A lysine on a helix of the target, a TPM domain-containing protein from Hymenobacter lapidarius, sits at the centre of this site, within reach of acidic and greasy binder side chains alike. An 88-residue minibinder meets the site mainly through its strands and loops. All structures and binding outcomes here come from computation, not experiment.

Target: MMGLARRSGGDPLQHDPRILATLMQSLEASLQDVKRVLVYVCDQSDGKQEYRHKLFGLWFQRHNAGRFVRHVVAAANGLYASVIYSKNNPFTSELEDSLPELTNKINQ

Starting binder: MSKLLRVIERPALREGDRLRIEAYFDNLDPDDPETRIAEFRIILLDADGNVKRADDRQYDWQDYEDLSEEELAERMEEAAAEFEAFLQ

In silico complex, binder last:
Amino acid sequence: MMGLARRSGGDPLQHDPRILATLMQSLEASLQDVKRVLVYVCDQSDGKQEYRHKLFGLWFQRHNAGRFVRHVVAAANGLYASVIYSKNNPFTSELEDSLPELTNKINQ
Amino acid sequence: MSKLLRVIERPALREGDRLRIEAYFDNLDPDDPETRIAEFRIILLDADGNVKRADDRQYDWQDYEDLSEEELAERMEEAAAEFEAFLQ
Repeated sequence: MMGLARRSGGDPLQHDPRILATLMQSLEASLQDVKRVLVYVCDQSDGKQEYRHKLFGLWFQRHNAGRFVRHVVAAANGLYASVIYSKNNPFTSELEDSLPELTNKINQ
Repeated sequence: MSKLLRVIERPALREGDRLRIEAYFDNLDPDDPETRIAEFRIILLDADGNVKRADDRQYDWQDYEDLSEEELAERMEEAAAEFEAFLQ
């Protein structure tokens, strides 16, 4: 089964531990289903999407504890997006084969 | 503004492809030292130099601040190997 893609929510990501902890809790709850794939797209509205991308990456590294995999699928031209899924996702080979096509679609 | 620390480029596992790994220091919020990062950019190139895939990773700068050149290169290669293994 193909994983489900979900865009991460609305407000600009800030360096605030409470907001970041809530985001990680949401990721964990969503990915309790090991077949799911999340797509995180950084909000571009204020021009700080690169900052949000790197801050999220730092937070992910700090809090992941080896459970989830993150891959960047867009990081140019003002668009920053990642896919995140469980290491136990049974469709990782299919996802890996789709990443180039997904990257192309996101960048169009 | 990010500062380039080191570049490593080597043949990728697939014949004709190359990997380029770039390490940067970045201070995301200059007033908050907890937002100092080491960033790796990992780029898979085909034989013509076109980007096939790219990824990046962000780490706490304090874990990288005191690494020797050789230790930094070792961390960069570990990240690249993980990226390549995932592509298999």

Mutations are always in the binder, and the contact partners named are always in the target. Each trial is compared with the baseline, the best design so far.

## Trial 1

The binder takes glutamate in place of Asp26, asparagine in place of Asp29, and tyrosine in place of both Asp32 and Glu39. Asp26 and Glu39 form salt bridges with the target's Lys54, Asp32 hydrogen-bonds to His15, and Asp29 grazes Tyr51.

Predicted affinity decreases sharply. Glu26 keeps its bridge, but the tyrosines only pack where the acids made polar bonds, and the binder's Asp55 loses its hydrogen bonds. These losses probably add up.

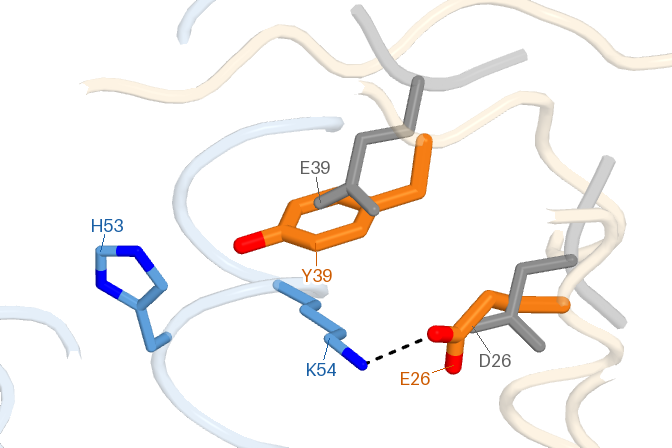
Tyrosine in place of Glu39 and glutamate in place of Asp26, with old side chains gray, new ones orange and the target's His53 and Lys54 blue. Each close-up shows one of several predicted models, with close polar atoms joined by dashes; the description keeps to bonds found in a majority of the models.

## Trial 2

On the fourth strand, lysine goes in place of Asp55 and tyrosine in place of Gln58. Asp55 hydrogen-bonds to the target's His71 and the backbone of Val72, while Gln58 lies against Lys54, Gly57 and Leu58.

The model finds this design far less likely to bind. Tyr58 reaches Gln61, but Lys55 only brushes Arg70, and the binder's Asp56 leaves His53. Lysine cannot accept hydrogen bonds as aspartate does, which may unseat the strand.

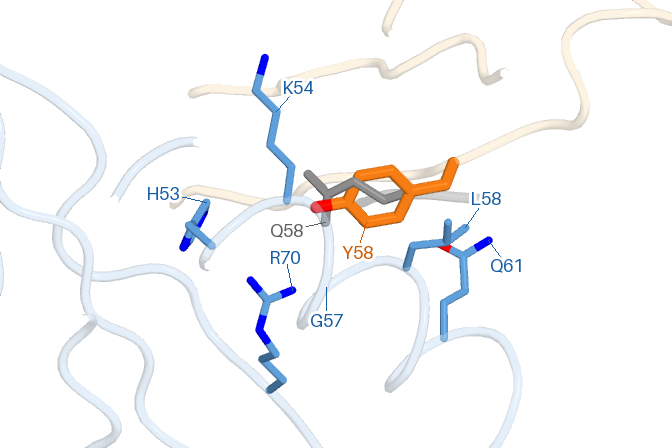
Tyrosine in place of Gln58, near the target's Lys54, Gly57, Leu58 and Gln61.

## Trial 3

This trial puts alanine in place of Leu28, glutamine in place of Glu34, lysine in place of Arg53 and glutamate in place of Ala54. Leu28 packs against the target's Tyr51, Lys54 and Leu55, and Glu34 has a backbone hydrogen bond with Arg62. Arg53 rests on Leu99, and Ala54 skims Val72.

The combination is expected to hurt. Lys53 gains a salt bridge to Glu96, but Ala28 no longer reaches Tyr51 and Gln34 loses the bond to Arg62. Reduced greasy contact at position 28 is one plausible cost.

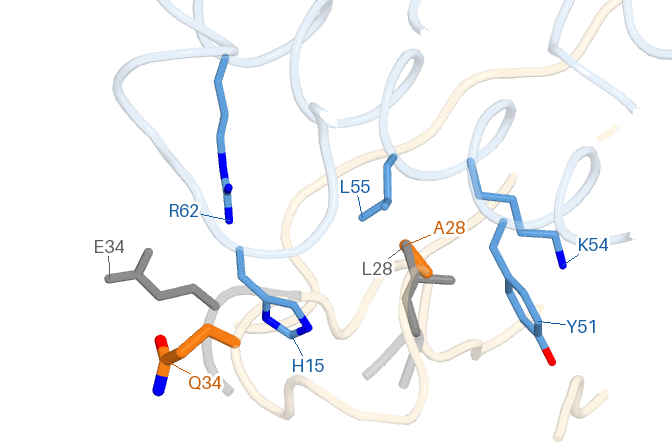
Alanine in place of Leu28 and glutamine in place of Glu34, with the target's Tyr51, Lys54, Leu55 and Arg62.

## Trial 4

Glutamate goes in place of Asp56, which hydrogen-bonds to the target's His53. Tyrosine goes in place of Phe86, a helix residue lying against His71, Glu96 and Leu99.

The result is expected to be a stronger binder, and both mutations enter the baseline. Glu56 keeps the His53 bond and packs against Val72, Tyr86 trades Leu99 for Val69, and the binder's Arg53 gains a salt bridge to Glu96. Slightly longer side chains of similar chemistry may fit better, though neither is tested alone.

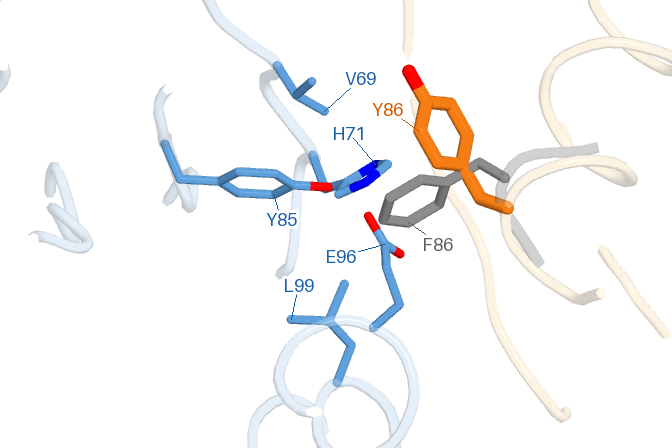
Tyrosine in place of Phe86, among the target's Val69, His71, Glu96 and Leu99.

## Trial 5

The mutations are leucine in place of Asp26, a salt-bridge partner of the target's Lys54, and arginine in place of Tyr86, which covers Val69, His71 and Glu96.

Predicted affinity decreases. Leu26 can only pack against Lys54, although the binder's Glu56 picks up a bridge to it. Arg86 loses His71 without forming a bridge to Glu96, suggesting that a ring suits this spot better than a charge.

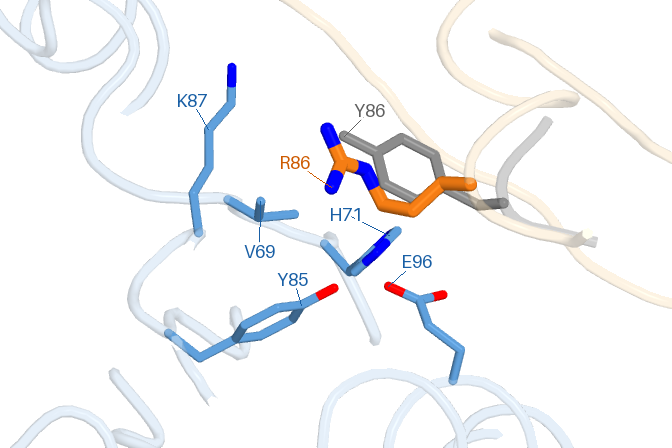
Arginine in place of Tyr86, beside the target's Val69, His71 and Glu96.

## Trial 6

Here tryptophan stands in place of Tyr59, which leans on the target's Gln61, and serine in place of Tyr86, the ring over Val69, His71 and Glu96.

The pair is expected to hurt badly. Trp59 still meets Gln61, whereas Ser86 hardly reaches His71 or Glu96. The lost ring is the likelier cause.

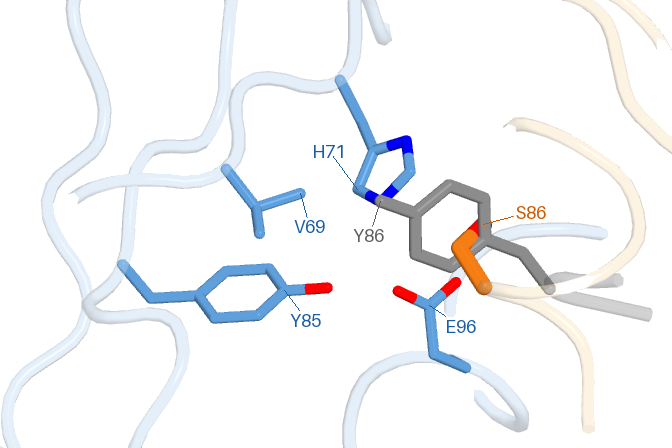
Serine in place of Tyr86, with the target's Val69, His71 and Glu96.

## Trial 7

The binder receives aspartate in place of Thr35, tyrosine in place of Ile37, tryptophan in place of Glu39 and glutamine in place of Tyr86. Thr35 touches the target's His15, Ile37 packs against Lys54 and Leu58, Glu39 pairs with Lys54, and Tyr86 covers Val69, His71 and Glu96.

By the model, binding becomes much less likely. No reliable arrangement of the complex emerges, so the new contacts are unknown. Crowding around Lys54 by large rings is one possibility.

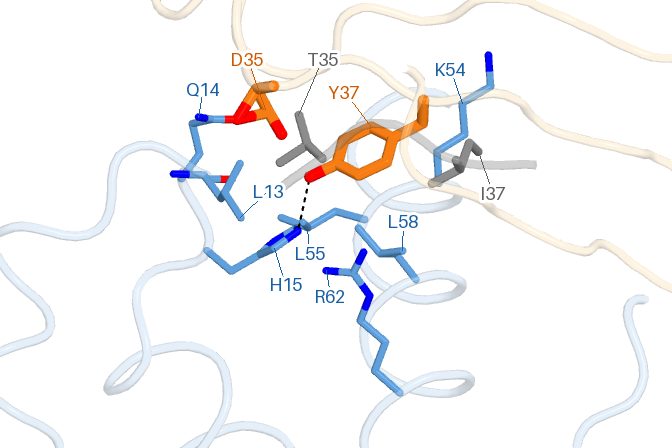
Tyrosine in place of Ile37 and aspartate in place of Thr35, near the target's His15, Lys54 and Leu58.

## Trial 8

Methionine goes in place of Leu28, glutamine in place of both Glu34 and Asp55, and phenylalanine in place of Tyr59. Leu28 contacts the target's Tyr51, Lys54 and Leu55, Glu34 bonds to Arg62, Asp55 bonds to His71 and Val72, and Tyr59 meets Gln61.

A far weaker binder is expected. Gln34 and Phe59 keep their contacts, but Met28 loses Leu55, Gln55 makes neither hydrogen bond, and the binder's Arg53 loses its bridge to Glu96. Glutamine may be too long, or lack the needed charge, at position 55.

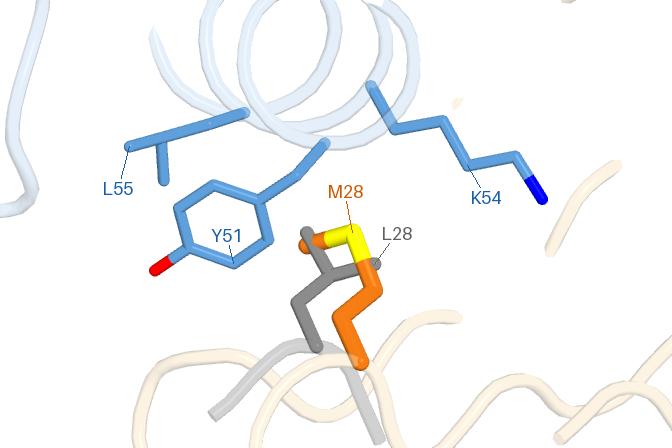
Methionine in place of Leu28, by the target's Tyr51, Lys54 and Leu55.

## Trial 9

This variant has isoleucine in place of Lys52, which just brushes the target's Pro100, and tryptophan in place of Glu56, which bonds to His53 and touches Val72.

Predicted affinity falls steeply. Ile52 stays peripheral, while Trp56 packs against Val72 and Ala75 but gives up His53, and the binder's Tyr86 slips off His71. Added bulk apparently cannot replace the hydrogen bond.

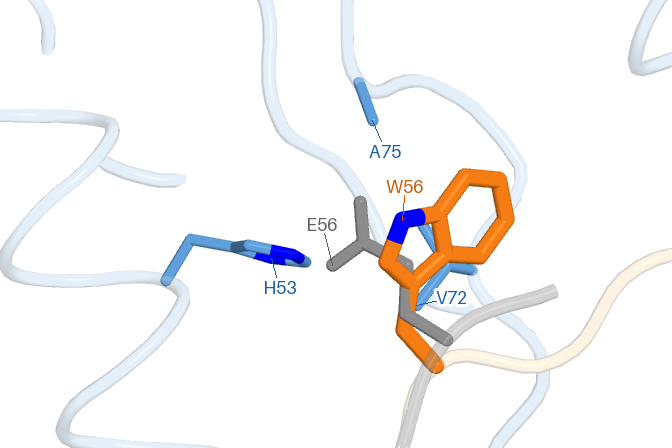
Tryptophan in place of Glu56, with the target's His53, Val72 and Ala75.

## Trial 10

Aspartate comes in place of Glu34, which has the backbone hydrogen bond with the target's Arg62. Threonine comes in place of Glu56, the partner of His53 and Val72.

These mutations are expected to hurt. Asp34 keeps its bond and adds a salt bridge to Arg62, so suspicion falls on Thr56, which is short, uncharged and only grazes His53 and Val72.

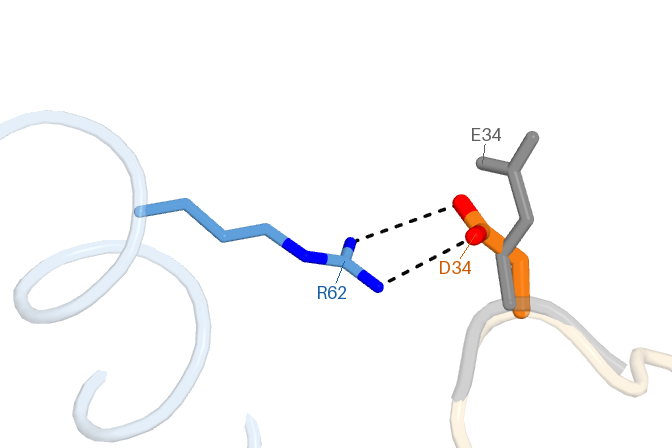
Aspartate in place of Glu34, facing the target's Arg62.

## Trial 11

The trial places asparagine in place of Asp29, which in this baseline rests on the target's Leu13, and serine in place of Asp55, which bonds to His71 and the Val72 backbone.

The design is much less likely to bind, by the model. Asn29 shifts to Tyr51, and Ser55 has no stable contact. The binder's Arg53 and Gln58 also lose their bonds to Glu96 and Arg70, hinting that Asp55 steadies the whole strand.

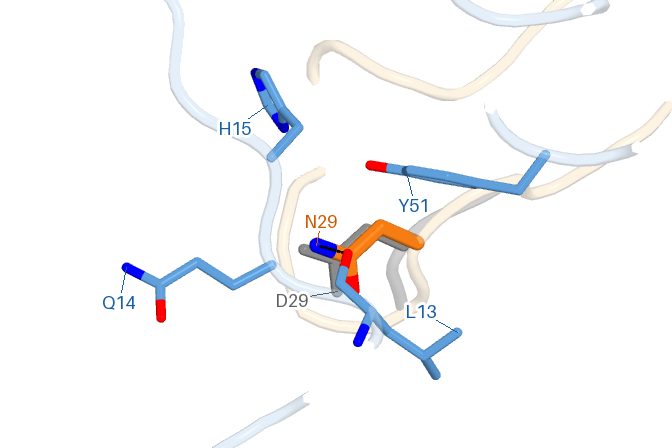
Asparagine in place of Asp29, near the target's Leu13, His15 and Tyr51.

## Trial 12

The binder takes glutamate in place of Asp32, aspartate in place of Glu34, arginine in place of Lys52 and glycine in place of Ala54. Asp32 and Glu34 hydrogen-bond with the target's His15 and Arg62, respectively, while Lys52 skims Pro100 and Ala54 skims Val72.

Predicted affinity is essentially unchanged, and the baseline stays. Glu32 loses the His15 bond, Asp34 keeps the backbone bond, and the others remain marginal. These positions seem to tolerate mild changes.

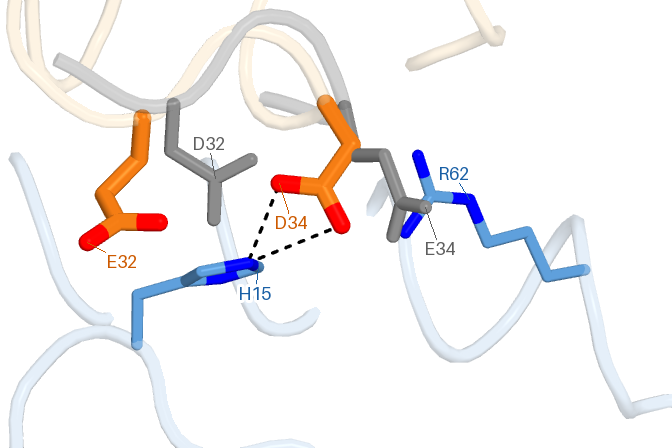
Aspartate in place of Glu34 and glutamate in place of Asp32, with the target's His15 and Arg62.

## Trial 13

Proline goes in place of Glu15, aspartate in place of Asn27, and valine in place of both Ala38 and Arg57. None of the old residues is in lasting contact with the target.

The set is expected to help, and all four mutations join the baseline. Val57 just brushes the target's Gln61 and the rest stay clear, so contacts do not explain the gain. Valine favors strands and proline stiffens loops, which might steady the binder's fold.

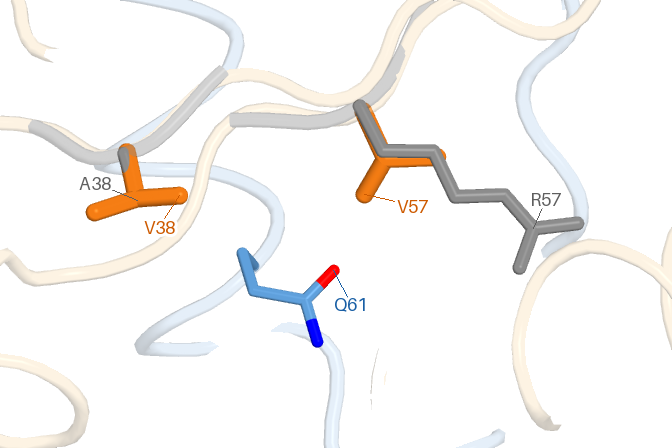
Valine in place of Arg57 and of Ala38, with the target's Gln61.

## Trial 14

The mutations are tyrosine in place of Thr35, valine in place of Arg36, lysine in place of Ala54 and histidine in place of Tyr86. Thr35 touches the target's His15, Arg36 makes no regular contact, Ala54 grazes Val72, and Tyr86 covers Val69, His71 and Glu96.

This is expected to be a much weaker binder. His86 keeps the same partners, and Tyr35 reaches the target's Leu55 as the binder's Leu28 loses it. These modest shifts leave so large a drop unexplained.

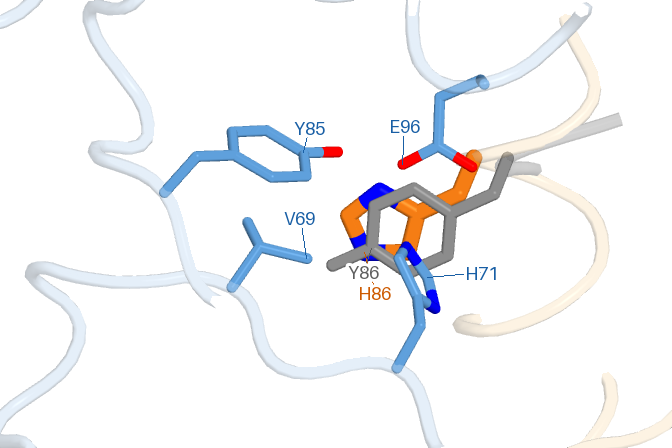
Histidine in place of Tyr86, against the target's Val69, His71 and Glu96.

## Trial 15

Alanine stands in place of Leu28, aspartate in place of both Glu34 and Gln58, and methionine in place of Tyr86. Leu28 packs against the target's Tyr51, Lys54 and Leu55, and Glu34 bonds to Arg62. Gln58 lies on Lys54 and Gly57 and hydrogen-bonds to Arg70, while Tyr86 covers Val69, His71 and Glu96.

Predicted affinity drops heavily, and the model cannot place the binder with confidence. Asp34 is tolerated in trial 12, so lost packing at the other positions is the likelier explanation.

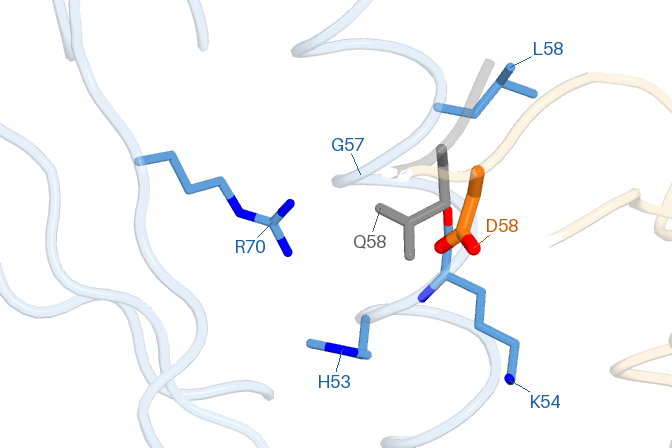
Aspartate in place of Gln58, near the target's Lys54, Gly57 and Arg70.

## Trial 16

Methionine goes in place of Ile37, which packs against the target's Lys54 and Leu58. Tyrosine goes in place of Arg53, which rests on Leu99 and holds Glu96 through a salt bridge and a backbone hydrogen bond.

The change is expected to hurt greatly. Met37 keeps its partners, while Tyr53 spreads over Leu99, Pro100 and Thr103 but releases Glu96. Packing seems a poor substitute for that charge pair.

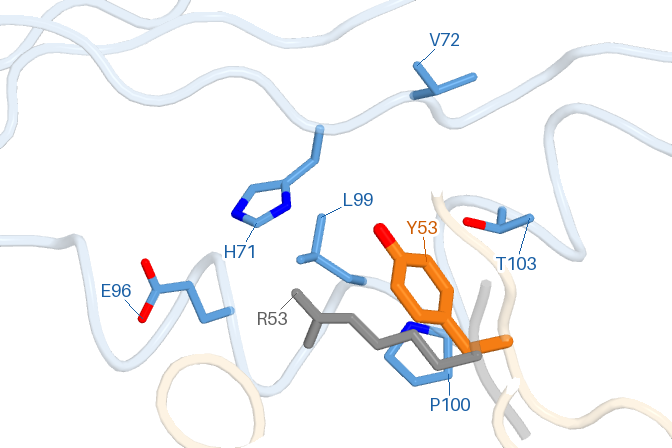
Tyrosine in place of Arg53, with the target's Glu96, Leu99, Pro100 and Thr103.

## Trial 17

This trial has asparagine in place of Asp26, which pairs with the target's Lys54, and the original aspartate in place of Glu56, which meets His53 and Val72.

The variant is less likely to bind, by the model. Asp56 keeps both contacts, but neutral Asn26 scarcely reaches Lys54, and the binder's Leu28 and Ile37 lose some packing. The missing charge at position 26 is the more visible cause.

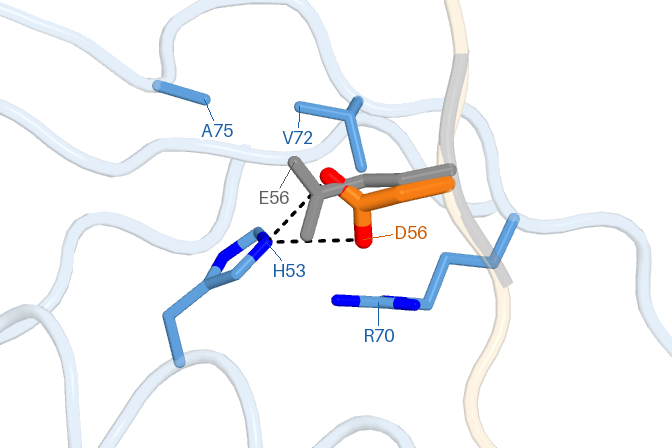
Aspartate in place of Glu56, beside the target's His53 and Val72.

## Trial 18

The binder receives tyrosine in place of Phe25, proline in place of Ala54, asparagine in place of Gln58 and alanine in place of Gln62. Phe25 and Gln62 have no steady partners, Ala54 skims the target's Val72, and Gln58 contacts Lys54, Gly57 and Arg70.

A far weaker binder is expected, with no dependable pose to inspect. Proline may distort the fourth strand, and asparagine may fall short of Arg70.

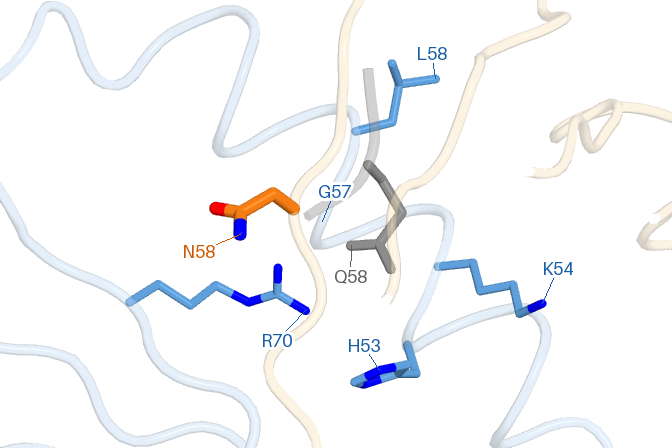
Asparagine in place of Gln58, laid onto the earlier design's pose, with the target's Lys54, Gly57 and Arg70.

## The final design

The best design is the baseline from trial 13, carrying Pro15, Asp27, Val38, Glu56, Val57 and Tyr86. Its interface is confidently modelled, and it is expected to be a stronger binder than the starting design.

Final binder: MSKLLRVIERPALRPGDRLRIEAYFDDLDPDDPETRIVEFRIILLDADGNVKRADEVQYDWQDYEDLSEEELAERMEEAAAEFEAYLQ

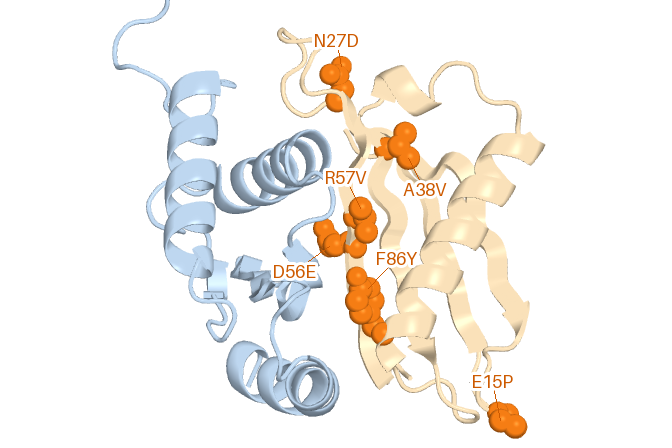
The whole final complex, with the target pale blue, the binder pale orange and side chains that differ from the start as orange spheres.

## What the target wants

Every trial combines mutations, so preferences at single positions are inferences. On the binder's fourth strand, the predictions favor aspartate at 55 for the target's His71 and Val72 backbone, an acid at 56 for His53, a positive charge at 53 for Glu96, and glutamine at 58 for Arg70. Around the target's Lys54, they favor acids at binder positions 26 and 39, with Leu28 and Ile37 covering the neighboring greasy surface. At binder position 86 they favor tyrosine over Val69, His71 and Glu96.

Mild changes at binder positions 32, 34, 52 and 54 appear tolerated, and residues away from the interface are worth varying. The predictions argue against neutralizing the acids at 26, 39, 55 and 56, trading polar bonds for bulky rings, shrinking Leu28 or Tyr86, and putting proline in the fourth strand.